Engineer: The target is a HIT domain-containing protein from Candidatus Gottesmanbacteria.

Target sequence: MSRDCVFCRIVSRSEPADIVFESKSYLAFMDKYPQSAGHLQLIPKTHYHWIYELPDMGEIFSLAQKITHAIIPVLGADHIALGTFGNEVPHAHIWIVPYYSKQYQIQEGRRSESRINQRQKLYKLIFLRLAKEVFV

Starting minibinder: KKVKPGEYKSEEDFDIYLDQIEEEQKKFYKKQFLKVVKKNEKTKNLSKKEKKKIVKAMIKKIFSGKYAPKGKFKDDSKKFFNDVLEEVMKEL

Backbone model:
């Protein structure tokens, strides 16, 4: 199960990902097919299928809350949608999905050169903001 | 031109906002790296010019996206800053 799991491979680094935060038990990275600019995945490093199978479900949601508070000012997001799933990828994960104003919804870059640069800038800014939260 | 959070009318406005955030982050990390360089045994006695050169290199290093933040929110560890300094010192 875990060797066939793409998120387990991201944890082991055998699958590439833009990792923005890592703790002893959890990993956060940029979604590969984002719903919006700055869409993150937050996962346990240990393979659990569903979020409620974690030994401490409250701990991962407390971390999701801290990440959310940190990235809202980085993105200038109106709010964040949180969701948890397990059907497509059977490894517990929390989607952290930024929502912008209704007048203008920002998609993370399309596959043009200027949009690829935007994704890399988003990655670096989120990375550095979460590094600040760890060390200050 | 400054763009306030949530006032995006175009992708250009979003890009401008991200540039504002990048500048704020550079100022923060510049201050933190200078504190580390002033206290580190290998760098504390260097000239002011040399310390500023090291800090600029540390800024360039972290904006490469090489390091993932590790630890707990509000961790007292300074490992991240020291690791960046050590890597820069190896290149000098």
């Amino acid at each position: 199960m875990s060797r066939d799991c793409v998120f387990c491979r991201i944890v082991s680094r055998s699958e590439p990902a833009d990792i923005v935060f890592e703790s002893k038990s959890y990993l956060a990275f940029m979604d590969k097919y984002p719903q919006s600019a700055g869409h993150l995945q937050l996962i346990p490093k240990t393979h659990y299928h569903w979020i409620y199978e974690l030994p401490d479900m409250g701990e991962i949601f407390s971390l999701a809350q801290k990440i959310t508070h940190a990235i809202i000012p980085v993105l200038g997001a109106d709010h964040i949608a949180l969701g948890t799933f397990g059907n497509e990828v059977p490894h517990a994960h929390i989607w952290i999905v930024p929502y912008y104003s209704k007048q203008y919804q920002i998609q993370e870059g399309r596959r043009s050169e200027s949009r690829i640069n935007q994704r890399q800038k988003l990655y670096k800014l989120i990375f550095l903001r979460l590094a600040k939260e760890v060390f200050v | 031109k400054k763009v306030k959070p949530g006032e995006y009318k175009s992708e250009e406005d979003f890009d401008i906002y991200l540039d504002q955030i990048e500048e704020e982050q550079k100022k923060f990390y510049k201050k933190q790296f200078l504190k580390v360089v002033k206290k580190n045994e290998k760098t504390k006695n260097l000239s002011k010019k040399e310390k500023k050169k090291i800090v600029k290199a540390m800024i360039k290093k972290i904006f490469s996206g090489k390091y993932a933040p590790k630890g707990k929110f509000k961790d007292d560890s300074k490992k991240f800053f020291n690791d960046v300094l050590e890597e820069v010192m190896k290149e000098l």

Analyst: All structures and binding effects here are computed rather than measured, and may be mistaken.

Engineer: The first trial is Y17R, in the binder's first helix. What happens?

Analyst: The modelled interaction gets weaker. Tyr17 hydrogen-bonds to the backbone of target Pro73 and rests against Leu75 and Gly76. Arginine keeps the bond but loses the packing, which suggests that this loop suits a flat ring better than a flexible, charged chain. The starting design remains the reference, the best so far against which each trial is compared.

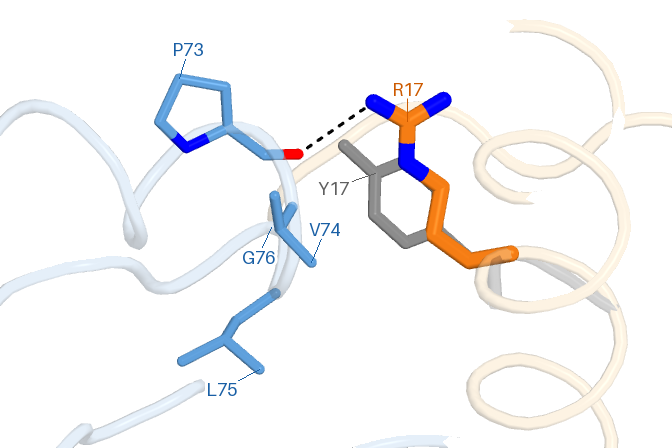
Y17R beside target Pro73, Val74, Leu75 and Gly76, with the old side chain gray, the new one orange and target residues blue. Here and below, any dashes link polar atoms that lie close in one sampled model; the text follows the consensus of the predictions, so the two can differ.

Engineer: What about F73Y, in the third helix?

Analyst: That gives a better predicted binder and becomes the reference. Phe73 lies against target Phe21, Leu63, Lys66, Ile67 and Glu133, whereas Tyr73 has no lasting contact with the target. The added hydroxyl may disfavor that largely hydrophobic site, but the contacts don't explain the gain.

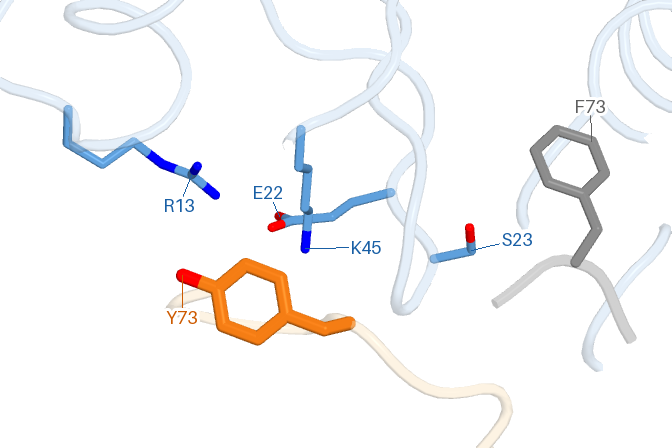
F73Y near target Arg13, Glu22, Ser23 and Lys45, with the old binder overlaid on the new pose.

Engineer: And Y67Q, in the loop before that helix?

Analyst: The predicted effect is positive, so Gln67 joins Tyr73 in the reference. Neither residue at 67 touches the target consistently, so the benefit is probably indirect. Binder Tyr29 gains a hydrogen bond to the backbone of target Lys132, and binder Gln32 and Ala68 reach target Phe135 and Tyr123, respectively. Binder Phe28 and Ser77 lose contacts near the target's C-terminus.

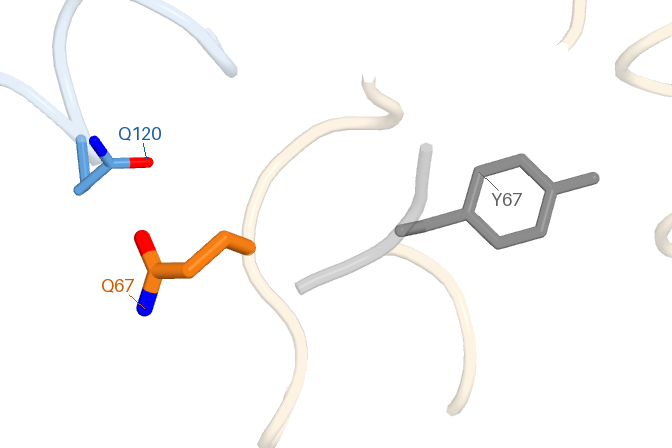
Y67Q near target Gln120, with the old binder overlaid on the new pose.

Engineer: How does F14V fare, in the first helix?

Analyst: It is a far poorer predicted binder. Phe14 nestles among target Ala37, Tyr100, Ile106, Gln118 and Leu122. Valine keeps Ile106 and Gln118 and picks up Tyr104, but loses the rest, and the binder repositions. It seems too short to fill this mostly hydrophobic pocket.

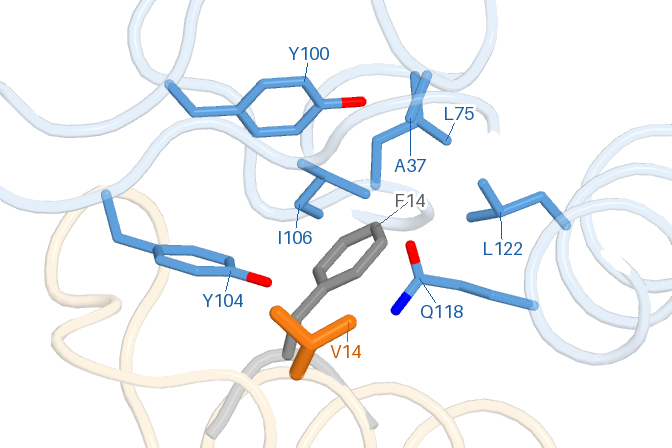
F14V among target Ala37, Leu75, Tyr100, Tyr104, Ile106, Gln118 and Leu122.

Engineer: What does K74Q do, in the third helix?

Analyst: The substitution is predicted to destabilize the complex. Lys74 only grazes target Glu22, while glutamine hydrogen-bonds to that residue's backbone and meets target Phe21 and Phe127. However, binder Pro69 loses its backbone hydrogen bond to target Tyr123, and binder Gln32 and Lys78 lose packing. The local gains may not cover the losses elsewhere.

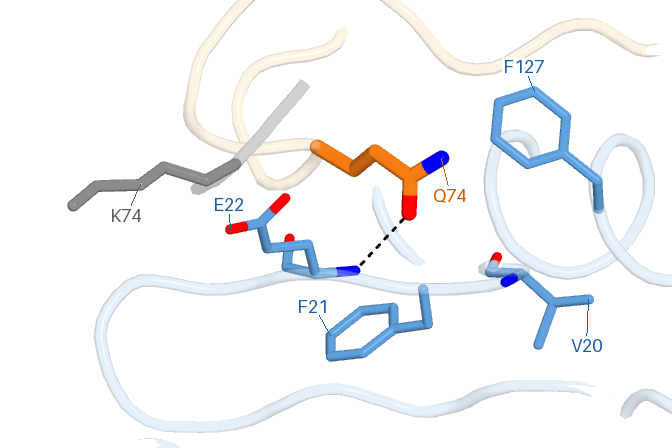
K74Q with target Val20, Phe21, Glu22 and Phe127, the old binder overlaid on the new pose.

Engineer: Back at position 14, what about F14W?

Analyst: By the model, it is less likely to bind. Tryptophan keeps phenylalanine's partners and adds a hydrogen bond to the backbone of target Leu75. But binder Tyr8 trades its own bond to Leu75 for one to Gly76 and loses contact with target Tyr100. The larger ring may crowd its neighbor, leaving phenylalanine the better fit.

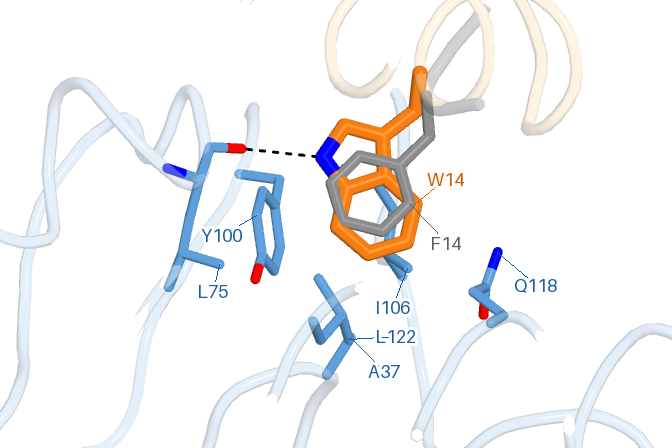
F14W among target Ala37, Leu75, Tyr100, Ile106, Gln118 and Leu122.

Engineer: And F63Y, in the second helix?

Analyst: Here the predicted effect is negative. Both rings lie against target Leu128, but the backbone hydrogen bond from position 63 to target Lys124 disappears, and binder Phe80 leaves target Phe127. Accommodating the hydroxyl may nudge the helices out of place.

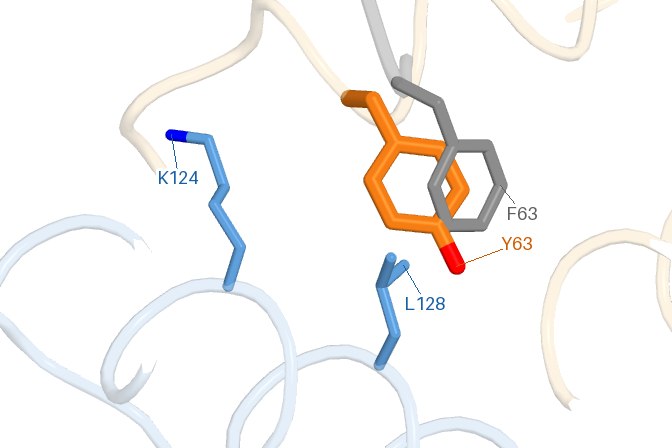
F63Y beside target Lys124 and Leu128.

Engineer: What happens with K74R?

Analyst: The modelled interaction weakens. Arginine keeps the positive charge and, like lysine, just brushes target Glu22. As with glutamine, binder Pro69 loses its bond to target Tyr123 and binder Gln32 leaves target Phe135. Charge alone therefore doesn't seem to account for the preference for lysine.

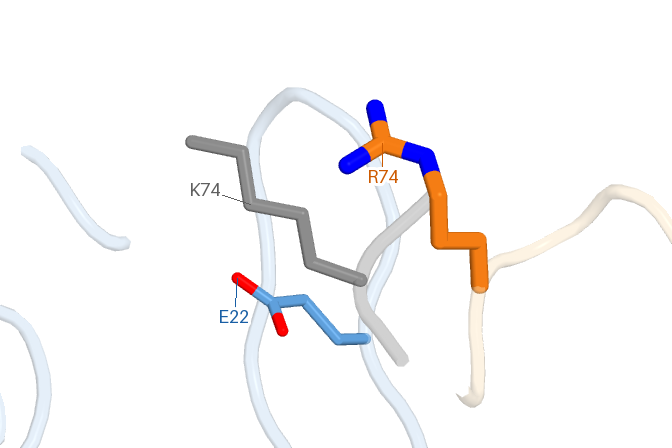
K74R near target Glu22, with the old binder overlaid on the new pose.

Engineer: What about G71V, in the loop leading into the third helix?

Analyst: It makes a poorer predicted binder. Gly71 skims target Arg13, Ile19 and Tyr123, and valine makes only a glancing contact with Phe127. The bond between binder Pro69 and target Tyr123 goes again. Glycine permits backbone angles that other residues resist, and this loop may depend on them.

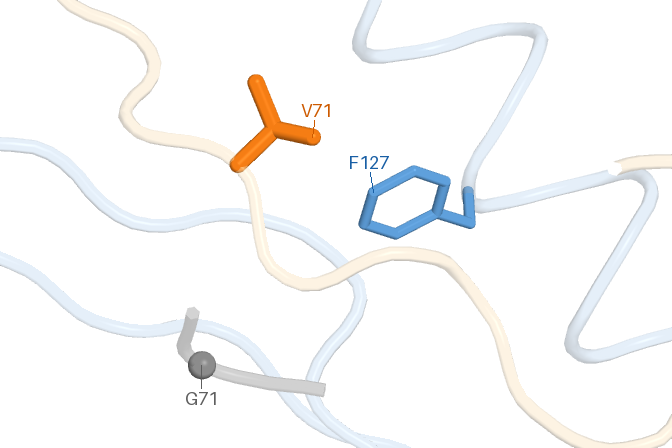
G71V near target Phe127, with the old binder overlaid on the new pose.

Engineer: How does E22Q do, in the binder's first helix?

Analyst: The complex is predicted to be less stable. Binder Glu22 lies against target Lys121 and Leu125 and forms a salt bridge with the lysine. Glutamine keeps only the Leu125 contact. Since it is nearly the same shape but neutral, the negative charge probably matters on this lysine-rich target helix.

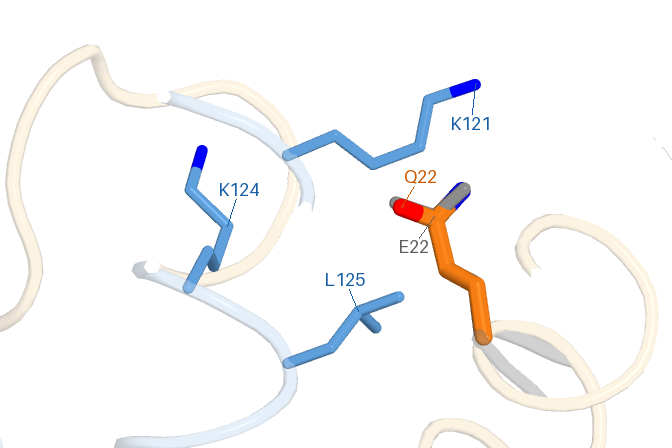
E22Q beside target Lys121, Lys124 and Leu125.

Engineer: And Y17L?

Analyst: The design is far less likely to bind, by the model, and no reliable bound arrangement emerges, so the new contacts can't be described. Leucine lacks both the hydroxyl that can bond to target Pro73 and the ring that covers Leu75 and Gly76. Losing both plausibly explains why it fares worse than arginine.

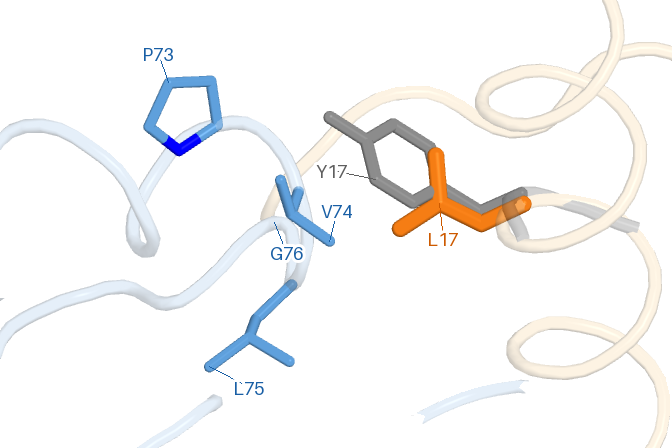
Y17L with target Pro73, Val74, Leu75 and Gly76.

Engineer: What does E22W do?

Analyst: Its predicted effect is strongly negative. Tryptophan touches target Lys121, Lys124 and Leu125, but cannot replace the salt bridge. Farther along the helix, binder Tyr29 loses its bond to target Lys132, and both Tyr29 and Gln32 leave target Phe135. Bulk appears to add a cost beyond the missing charge.

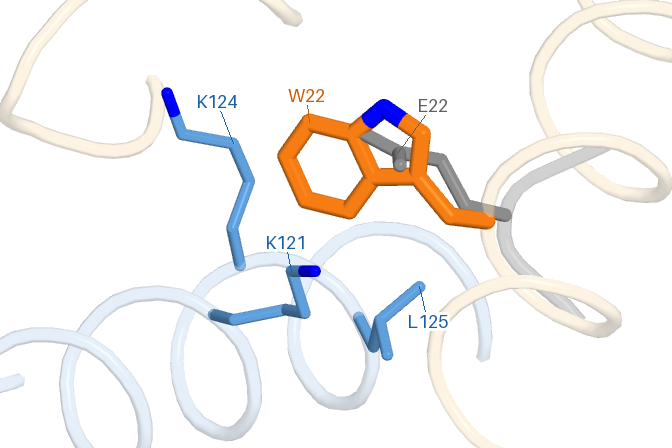
E22W beside target Lys121, Lys124 and Leu125.

Engineer: What about F28H, later in the first helix?

Analyst: The modelled interaction gets weaker. Phe28 sits against target Lys132 and Phe135, while histidine keeps only Lys132. Neighboring binder Tyr29 also loses its bond to Lys132 and its contact with Phe135. A smaller, more polar ring is probably a poorer partner for that target phenylalanine.

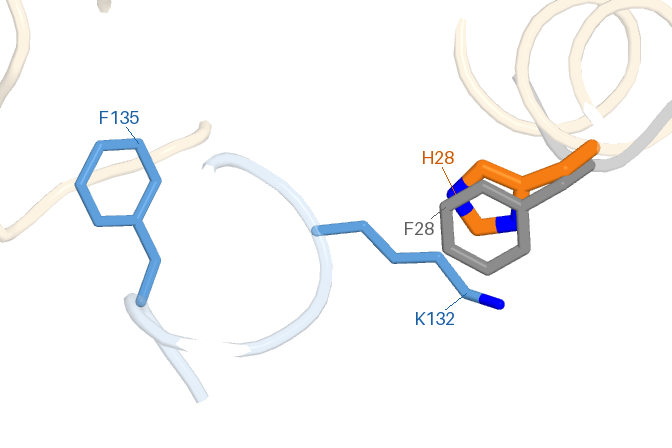
F28H beside target Lys132 and Phe135.

Engineer: How does Y17F compare?

Analyst: It is a poorer predicted binder than the reference. The ring still covers target Leu75 and Gly76, but without the hydroxyl the bond to Pro73 is gone. Arginine keeps just the bond and phenylalanine just the packing, so tyrosine's advantage seems to be supplying both.

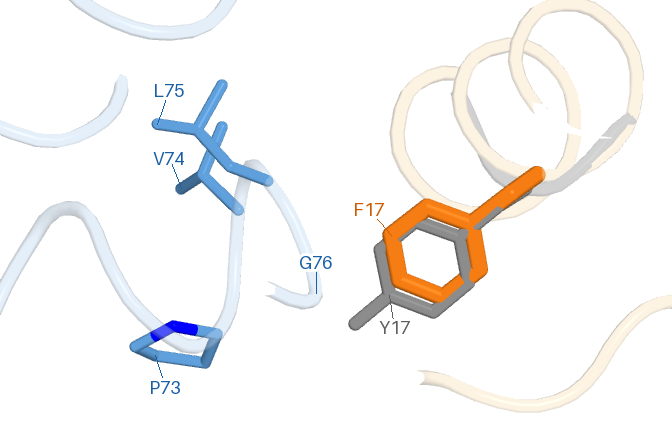
Y17F beside target Pro73, Val74, Leu75 and Gly76.

Engineer: And E22Y?

Analyst: That is predicted to destabilize the complex severely. Tyrosine meets target Lys121 and Lys124 but gives up the salt bridge and the Leu125 contact. The binder settles differently, with its Phe14 losing target Gln118 and Leu122. As with tryptophan, a large neutral ring seems to disturb contacts well along the helix.

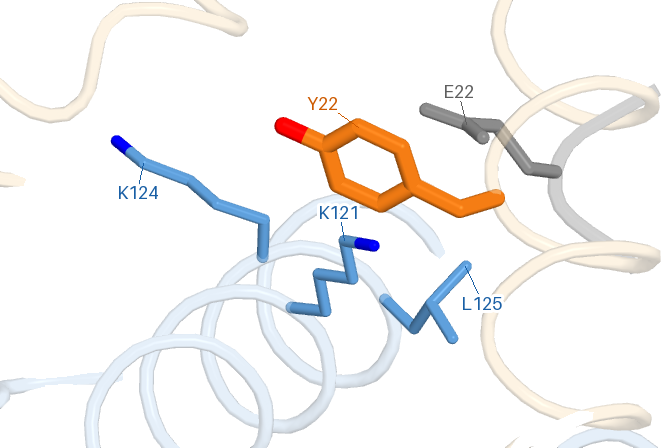
E22Y beside target Lys121, Lys124 and Leu125.

Engineer: What happens with G71E?

Analyst: Binding becomes less likely, by the model. Where glycine hardly meets the target, glutamate forms a salt bridge with target Lys45 but also approaches the like-charged target Glu22. Binder Ala68 and Pro69 both lose their contacts with target Tyr123. Repulsion may contribute, though valine's result suggests that giving up glycine is itself costly.

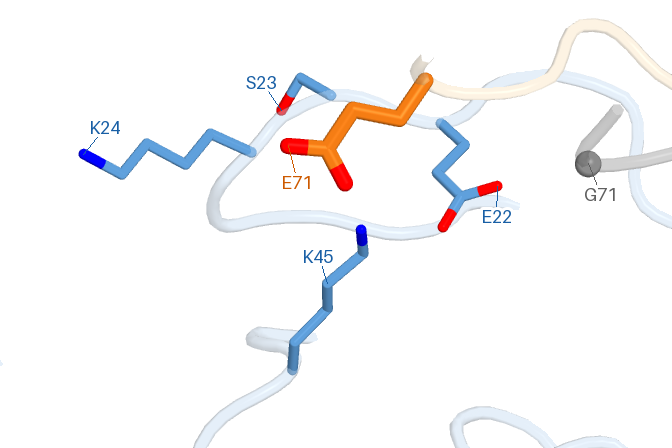
G71E near target Glu22, Ser23, Lys24 and Lys45, with the old binder overlaid on the new pose.

Engineer: What about L18F, in the first helix?

Analyst: The predicted effect is negative. Leu18 fits against target Lys121, Leu122 and Leu125, and phenylalanine adds Leu75 and Gln118. Yet binder Phe14, a helical turn away, loses target Ala37, Gln118 and Leu122. The two rings apparently compete for the same space.

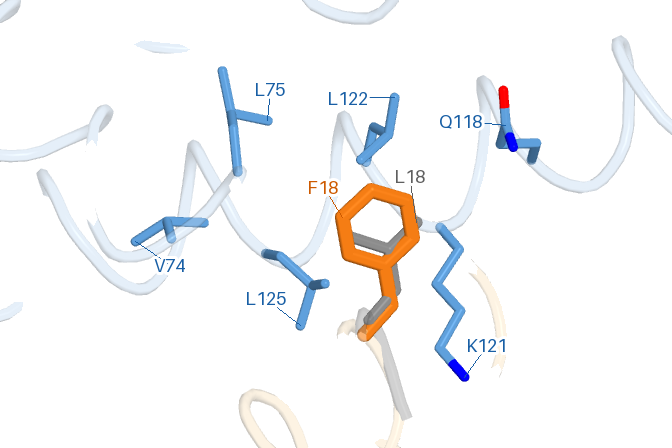
L18F among target Val74, Leu75, Gln118, Lys121, Leu122 and Leu125.

Engineer: And S77I, in the third helix?

Analyst: The modelled interaction gets stronger, and this becomes the reference. Ser77 touches target Ala131, whereas isoleucine lies against Tyr123, Lys124 and Phe127, where its hydrophobic branches probably suit the rings and the lysine's carbon chain. The binder moves, bringing its Ile62 to target Phe127, its Lys66 backbone to target Arg13 and its Gln67 to target Glu22. The gain comes despite some losses, including the salt bridge from binder Glu22 to target Lys121.

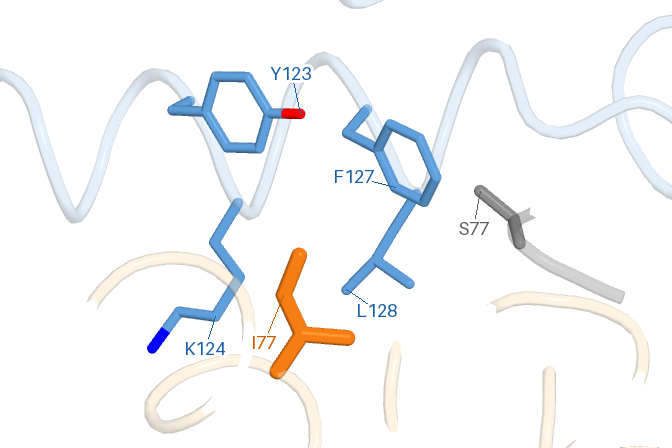
S77I with target Tyr123, Lys124, Phe127 and Leu128, the old binder overlaid on the new pose.

Engineer: Which design is best overall?

Analyst: The one carrying F73Y, Y67Q and S77I. It is a far better predicted binder than the start, and its interface is modelled with confidence.

Final sequence: KKVKPGEYKSEEDFDIYLDQIEEEQKKFYKKQFLKVVKKNEKTKNLSKKEKKKIVKAMIKKIFSGKQAPKGKYKDDIKKFFNDVLEEVMKEL

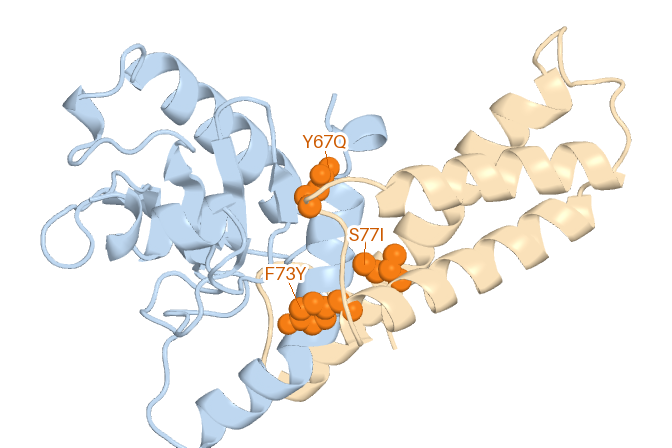
The whole final complex, with the target pale blue, the binder pale orange and side chains that differ from the start as orange spheres.

Engineer: So what does this target want from a binder?

Analyst: The predictions favor a closely fitted first helix running along the target's Pro73 to Gly76 loop and its helix around Leu122. On the binder, that means phenylalanine in the pocket at 14, tyrosine at 17 for both ring packing and a backbone hydrogen bond, and leucine at 18, leaving room for Phe14. Glutamate is preferred at 22, and in the final model it pairs with target Lys124. Binder Glu11 and Asp19 also form salt bridges, with target Arg115 and Lys121, although neither is varied in these trials.

In the third helix, the predictions favor hydrophobic isoleucine at 77, against target Tyr123 and Phe127. They also favor tyrosine at 73, which finally hydrogen-bonds to target Asp18, and glutamine at 67, though both first help without steady contacts of their own. Phe28, Phe63, Gly71 and Lys74 fare better than their tested replacements.

The changes to avoid, by the model, are above all valine at 14, leucine at 17 and large aromatic rings at 22. Extra contacts also deserve caution when they cost a neighbor its own, as with tryptophan at 14 and phenylalanine at 18.